# Redesigning a nanobody against a DUF7674 protein

The target is a DUF7674 domain-containing protein from Hyphomicrobiales.

Target sequence: MISKNDMFDPMLAACPTFVPAWRAFLNHWEDSKEGLPYYLALQDLAHHLVEQLHAGETKHFEVVFDVVERWHCEGDQYVKEAATIGLLEGIQNVSLNRGIDPRRFEFWLKSESKRWWETLNRFWNGEDIPN

Starting nanobody, numbered sequentially along the chain: QVQLVESGGGLVQAGDSLRLSCAASGRTFDLLVMGWFRQAPGKERERVASIRMGSGIEDYADSVKGRFTISRDNAKRTLYLQMNTLKPEDTAVYYCAALSLSGSSYWGQGTQVTVSS

This is the structural model for those sequences.
């Protein structure tokens, strides 16, 4: 199982342009007694990926979203949550706040990540409310 | 299966405070996110506040930031919404909602909040 301590290594390999932001995150939180706030790093990653989509810099996205799929399939409970409501939801929110159509990311979503992406859409639209 | 039951709604005056509760029962250990939605008559349902069950990160609609606070008591399996400085615009049916690790969503039946001027 992939743990929170291991989840970023393959992502940094897939998305080397994120390495400077990741190092800044580590430096900022190096003295934290409560551990690293990985959800804040996922928000930074969501911003980074949305900026890359907007700039047309997407050649690495297939490998990036292969890593996200591994997080969903092979992650522990924390990593599965982080992949869904940390990164995928983060991408949706950042895209909407920037006026960018988040559906443009659907091209790269895999089986489990696409299922979760669609589940997030239904949940936040309130599509399952009784009566 | 998860069941959600809201309580604490009622009629209050503008400027008052109210605390909503959402009691969760059943298989609640796999919940990813819980939150509050509201729907006023003739309007679309909107997200009010949410909390990520693992990280504890909270999110709020702009219209309620600084006035509403989401919280939880894991021992009682209860989600709360503290609503301060209520306005007539906050009048709505408020729904508790949860999304599980299996991808299932659960919704309560709602509790009415009415704020008179």
């Amino acid at each position: 199982m992939i743990s929170k301590n291991d989840m970023f290594d393959p992502m940094l390999a897939a998305c080397p342009t994120f390495v400077p932001a990741w190092r800044a995150f580590l430096n900022h939180w190096e003295d934290s007694k409560e551990g690293l706030p990985y959800y804040l790093a996922l928000q930074d990653l969501a911003h980074h990926l949305v900026e890359q989509l907007h700039a047309g810099e997407t050649k690495h996205f297939e490998v990036v979203f292969d890593v996200v799929e591994r997080w969903h399939c092979e992650g522990d409970q924390y990593v599965k949550e982080a992949a869904t409501i940390g990164l995928l939801e983060g991408i949706q929110n950042v895209s909407l706040n920037r006026g960018i159509d988040p559906r443009r990311f659907e091209f790269w979503l895999k089986s489990e990540s696409k299922r979760w992406w669609e589940t997030l859409n239904r949940f936040w639209n309130g599509e399952d409310i009784p009566n | 299966q998860v069941q959600l039951v809201e309580s604490g709604g009622g009629l209050v005056q503008a400027g008052d405070s109210l605390r909503l509760s959402c009691a969760a029962s059943g298989r609640t250990f796999d919940l990813l996110v819980m939150g509050w939605f509201r729907q006023a008559p003739g309007k679309e349902r909107e997200r009010v506040a949410s909390i990520r069950m693992g990280s504890g990160i909270e999110d709020y609609a702009d219209s309620v930031k600084g006035r509403f606070t989401i919280s939880r008591d894991n021992a009682k399996r209860t989600l709360y919404l503290q609503m301060n400085t209520l306005k007539p615009e906050d009048t709505a049916v408020y729904y508790c909602a949860a999304l599980s690790l299996s991808g299932s969503s659960y919704w309560g039946q709602g509790t009415q909040v009415t704020v008179s001027s």

All structures and outcomes here come from computed predictions, not from measurements.

## L32I, L101R and G103R

What happens when the nanobody takes L32I in CDR1, plus L101R and G103R in CDR3?

Result: The modelled interface improves, and this candidate becomes the current lead. Like the leucine before it, I32 rests against target E81 and W116. L101 lay against target Q77 and K80, whereas R101 hydrogen-bonds to Q77 and forms a salt bridge with E81.

G103 only grazed the target. R103 lies along its helical residues R115, W116 and T119 and pairs with E112, despite the nearby positive charge of R115. This candidate alone cannot show which change helps.

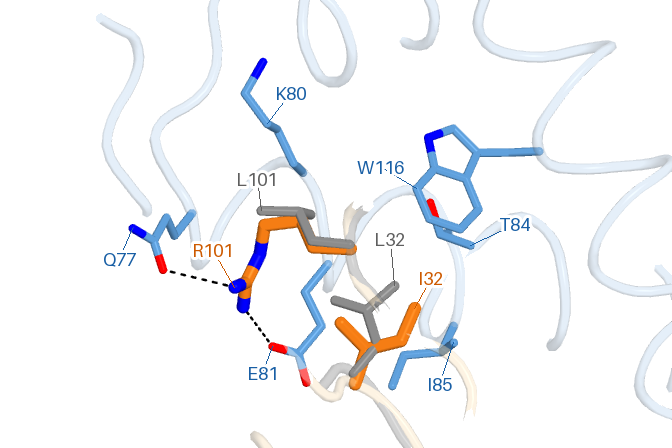
L32I and L101R near target Q77, K80, E81 and W116, with old side chains gray, new ones orange and target residues blue. Each close-up shows one of several predicted models, with close polar atoms joined by dashes; some don't hold up in repeat predictions, and the text doesn't count them.

## I32T

Can threonine, also branched but smaller and polar, stand in for the nanobody's I32?

Result: The candidate is far less likely to bind, by the model. No reliable binding arrangement emerges. Isoleucine covered target E81 and W116, so this spot probably needs more hydrocarbon than threonine offers.

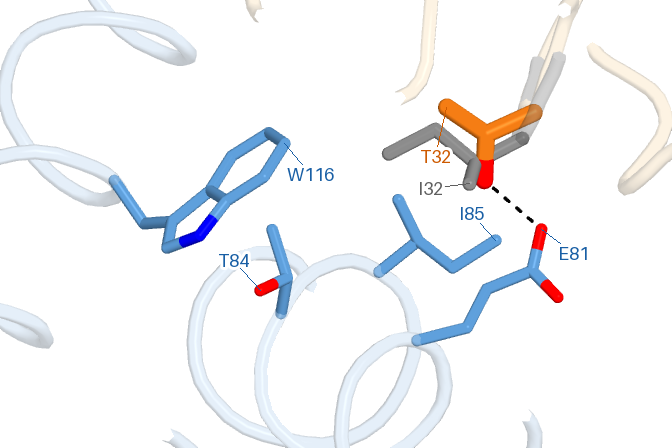
I32T beside target E81, T84, I85 and W116.

## I32G

Does I32G, which removes the side chain altogether, behave any differently?

Result: This too is a much poorer predicted binder, and the model cannot place it with confidence. Glycine offers no side chain to target W116 and loosens the loop. Both substitutions suggest that nonpolar bulk matters here, and I32 stays.

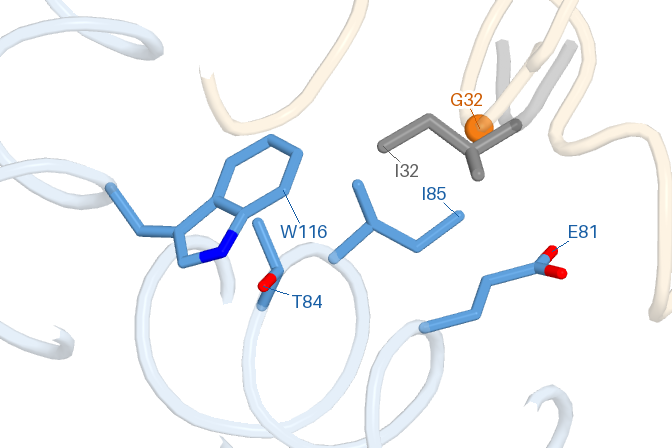
I32G overlaid on the earlier design's pose, near target E81, I85 and W116.

## R101L

How does the current lead fare with leucine restored at CDR3 position 101?

Result: The change is predicted to strengthen binding and is carried forward. The hydrogen bond to target Q77 and the salt bridge to E81 disappear, and leucine settles against Q77 and K80. Covering the hydrocarbon parts of these polar residues may be worth more than pairing charges, especially beside a lysine. The earlier gain therefore appears to come from L32I, G103R or both.

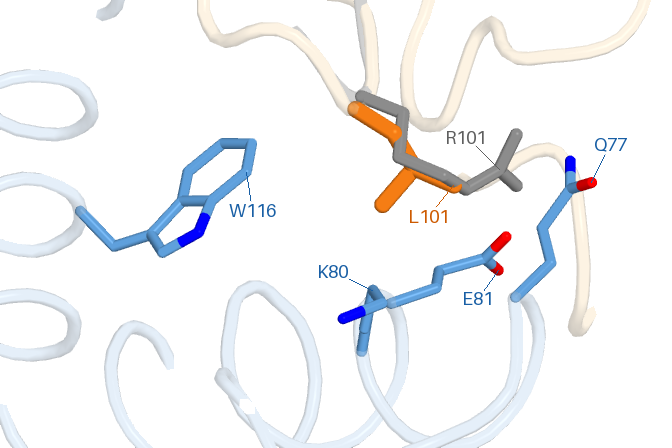
R101L beside target Q77, K80, E81 and W116.

## I32S, R52S and L99P

What follows from putting serines in CDR1 and CDR2 and a proline in CDR3?

Result: The modelled interface deteriorates sharply, leaving no trustworthy pose, and the changes are dropped. In the current lead, I32 meets target E81 and W116, R52 contacts I85 and pairs with E89, and L99 covers T119 and F123. Shrinking I32 could be enough to explain the loss, so little can be concluded about the other positions.

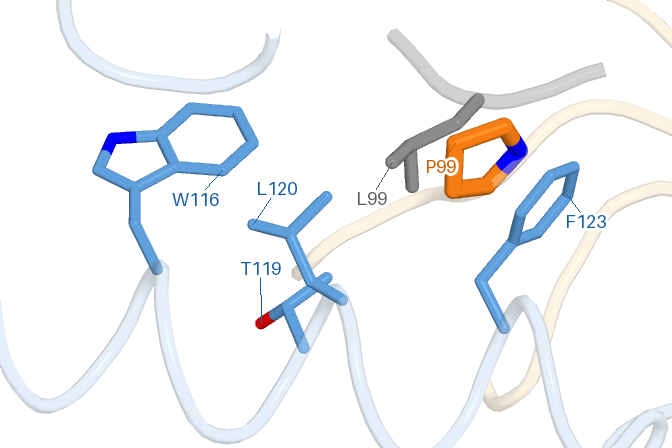
L99P overlaid on the earlier design's pose, near target W116, T119, L120 and F123.

## S100V

Is valine a useful replacement for the small, polar S100 in CDR3?

Result: The candidate is inferior by the score, so serine remains. Either residue makes only glancing contact with target W116, which leaves the decline unexplained. Branched valine might disturb the loop's shape.

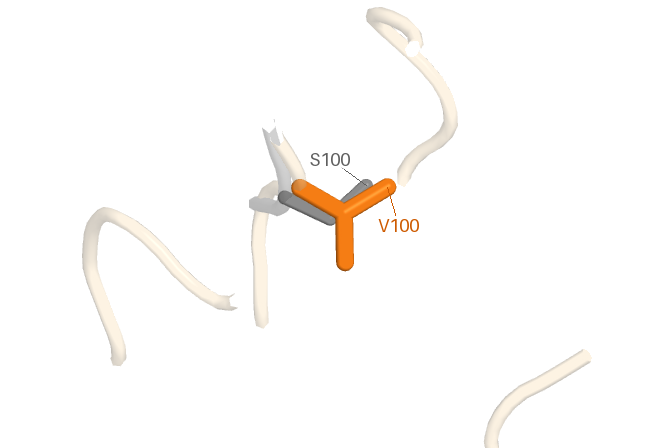
S100V, with no target residue close enough to be drawn.

## V33F, M53N and S55Q

How do an aromatic ring in CDR1 and two amides in CDR2 affect the complex?

Result: Together they are predicted to weaken binding greatly, and they are not kept. The model finds no convincing arrangement. Previously, V33 sat against target F123 and W124, M53 brushed E81, and S55 touched Y39. Phenylalanine may crowd the target's aromatic pair, though the amides could also contribute.

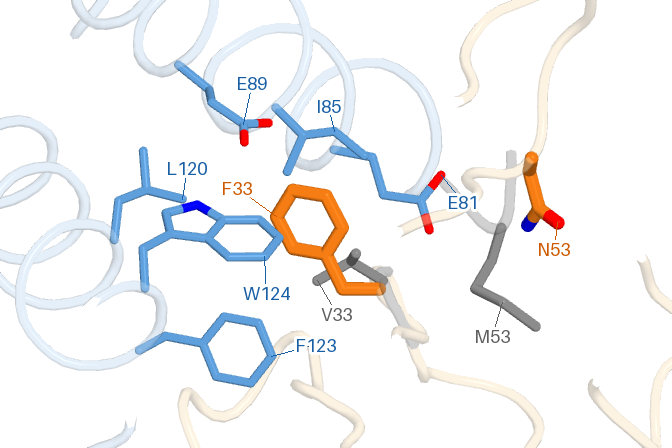
V33F and M53N near target E81, I85, F123 and W124.

## M53R and S105K

What does extra positive charge do at position 53 in CDR2 and 105 in CDR3?

Result: The candidate is far inferior by the score, and the current lead stands. R53 gains a salt bridge to target E81, and K105 replaces serine's hydrogen bond to D128 with another. However, K105 also approaches the target's positive R122, and nanobody W107 loses contact with target F123. Repulsion and lost packing may outweigh the new charge pairs, but neither change is tested alone.

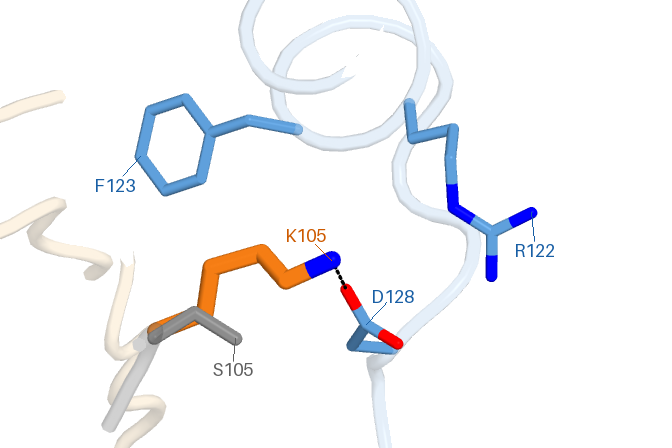
S105K among target R122, F123 and D128.

## S105Y

Would a large aromatic side chain suit the nanobody's position 105?

Result: Tyrosine makes a poorer predicted binder, so S105 stays. The ring lies against target T119, R122 and F123, but serine's hydrogen bond to D128 is gone, and nanobody L99 no longer reaches T119. The added bulk seems to compete with existing contacts.

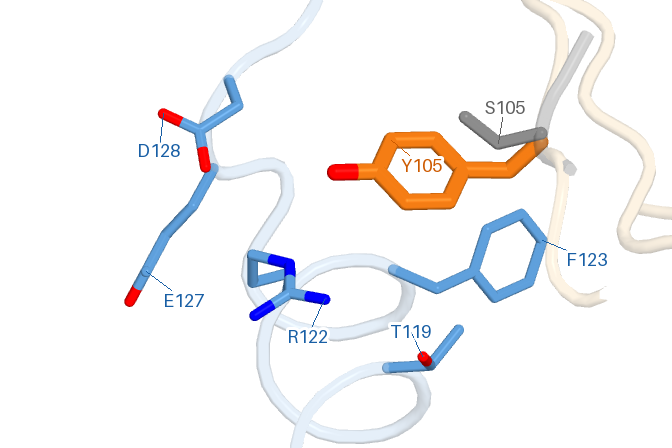
S105Y near target T119, R122, F123 and D128.

## D30Q and R103L

What if two nanobody charges are neutralized, one in CDR1 and one in CDR3?

Result: By the model, binding becomes much less likely, and both changes are discarded. Position 30 skims target Q77 either way. L103 still lies along target R115, W116 and T119 but cannot pair with E112, and nanobody L99 loses contact with T119. The missing salt bridge is a plausible cause, although D30Q may share responsibility.

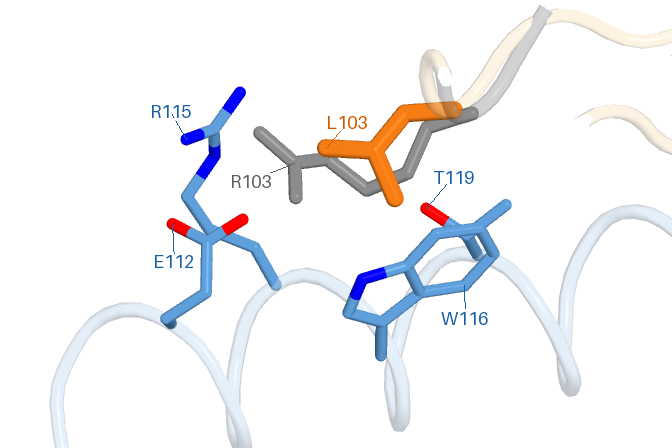
R103L beside target E112, R115, W116 and T119.

## F29D

How does exchanging a CDR1 phenylalanine for a small, acidic aspartate play out?

Result: The candidate is superior by the score and becomes the current lead. Both residues hydrogen-bond to target Q77 through their backbone, so the contacts do not account for the gain. The ring is evidently unnecessary for that bond.

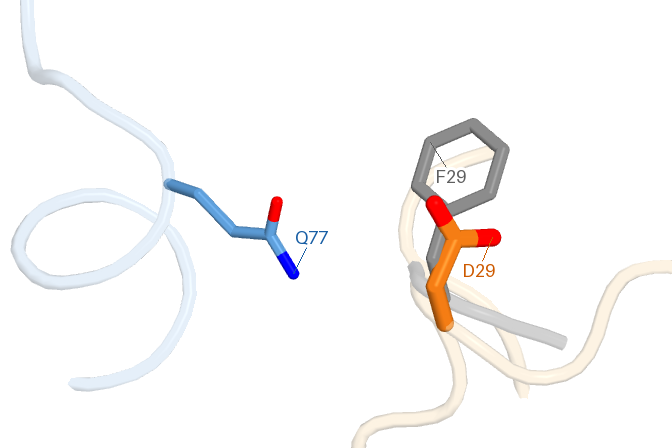
F29D beside target Q77.

## V33A and S55Y

What comes of shrinking position 33 in CDR1 while enlarging position 55 in CDR2?

Result: The pair yields a better predicted binder, and both changes are kept. A33 retains contact with target W124 but gives up F123. Where serine met only target Y39, Y55 also covers I85 and hydrogen-bonds to its backbone.

Nanobody framework residues F37 and R45 gain contact with target I129, while F37 leaves F123 and nanobody S105 loses its hydrogen bonding to I129. Tyrosine's reach and alanine's compactness may together allow a better fit.

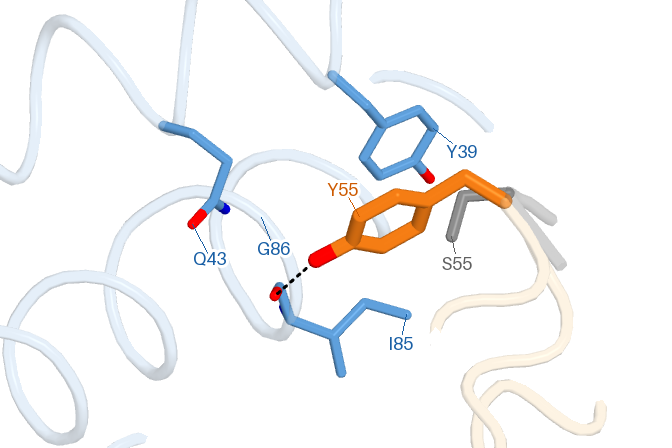
S55Y near target Y39, Q43, I85 and G86.

## R52D

What does reversing the charge at CDR2 position 52 do?

Result: Predicted binding is essentially unchanged, and the current lead keeps R52. Aspartate still touches target I85 but loses W124 and the salt bridge to E89. The nanobody shifts, bringing its F37 to target F123, Y55 to L40 and I57 to Q43, while its hold on the target's G126 and I129 loosens. The new contacts may offset the losses, making this salt bridge replaceable.

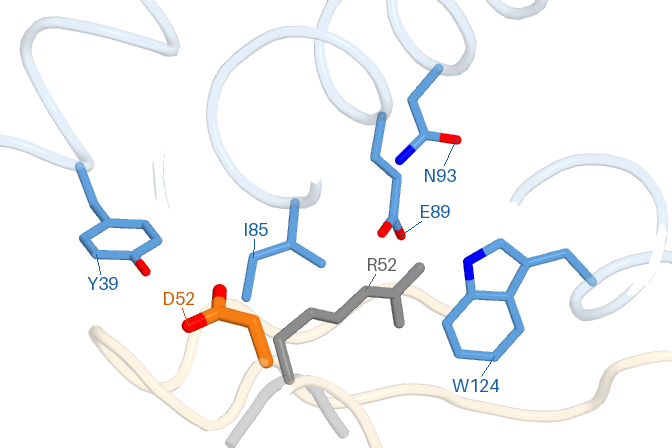
R52D near target Y39, I85, E89 and W124.

## L101N

Can asparagine, close to leucine in size but polar, serve at CDR3 position 101?

Result: The modelled interface deteriorates, so leucine is retained. L101 nestles among target Q77, K80, E81 and W116, whereas N101 hardly reaches this patch. Nanobody G54 also loses its backbone hydrogen bond to target E81, and Y55 trades packing on I85 for L40. As with arginine, the comparison suggests a preference for a nonpolar side chain.

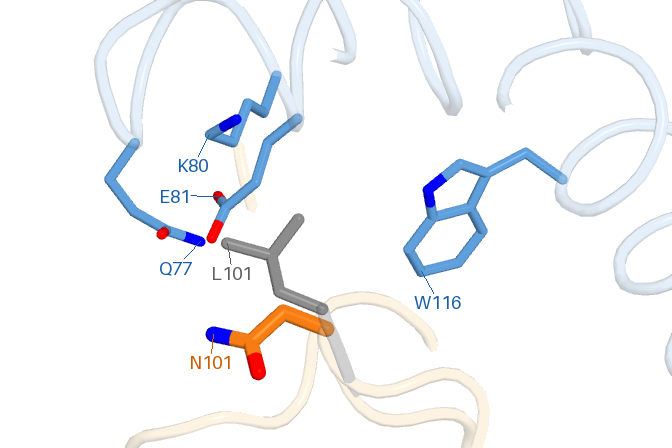
L101N beside target Q77, K80, E81 and W116.

## I32V, S100A and S105Q

What is the effect of trimming nanobody positions 32 and 100 while lengthening 105?

Result: The combination is predicted to weaken binding substantially and is set aside. V32 keeps target E81 and I85 but falls short of W116, which position 100 still only grazes. Q105 leaves target F123 and D128 and hydrogen-bonds to the backbone of E127 and I129. Nanobody F37 and R45 lose contacts with that same loop. Several of these losses could contribute.

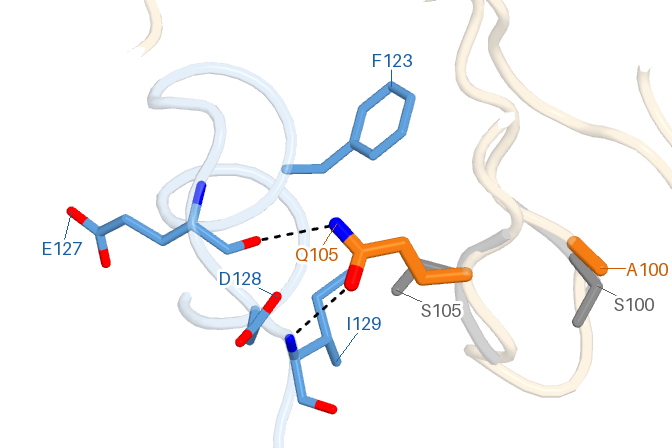
S105Q and S100A, with target F123, E127, D128 and I129.

## What this target wants from a binder

The best design carries F29D, L32I, V33A, S55Y and G103R. It is a far better predicted binder than the starting nanobody, with a confidently modelled interface.

Final sequence: QVQLVESGGGLVQAGDSLRLSCAASGRTDDLIAMGWFRQAPGKERERVASIRMGYGIEDYADSVKGRFTISRDNAKRTLYLQMNTLKPEDTAVYYCAALSLSRSSYWGQGTQVTVSS

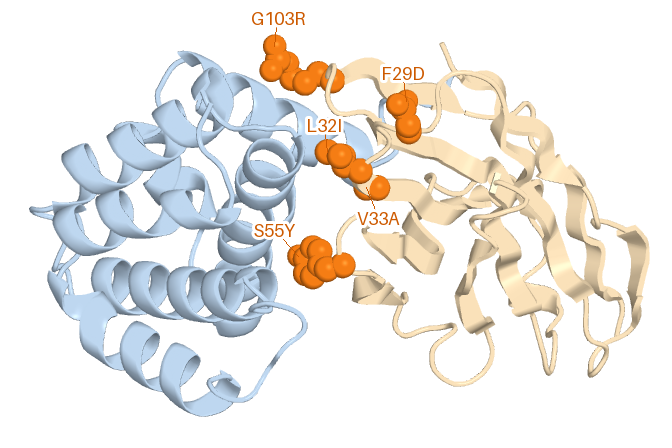
The whole final complex, with the target pale blue, the nanobody pale orange and side chains differing from the start as orange spheres.

The predictions favor substantial aliphatic side chains at nanobody positions 32 and 101, against the target's helical patch around E81 and W116. They also favor designs with R103 reaching target E112, A33 paired with Y55 to meet W124, Y39 and I85, aspartate at 29, and serines at 100 and 105.

Unchanged nanobody residues carry much of the remaining interface. L99 covers target T119 and F123, while framework F37, R45, Y95 and W107 hold the loop from G126 to P130.

The predictions argue against small or polar residues at 32, arginine or asparagine at 101, valine at 100 and added bulk at 105. Salt bridges need judging in context: the model prefers leucine to a charge pair at 101 and tolerates losing the one at 52.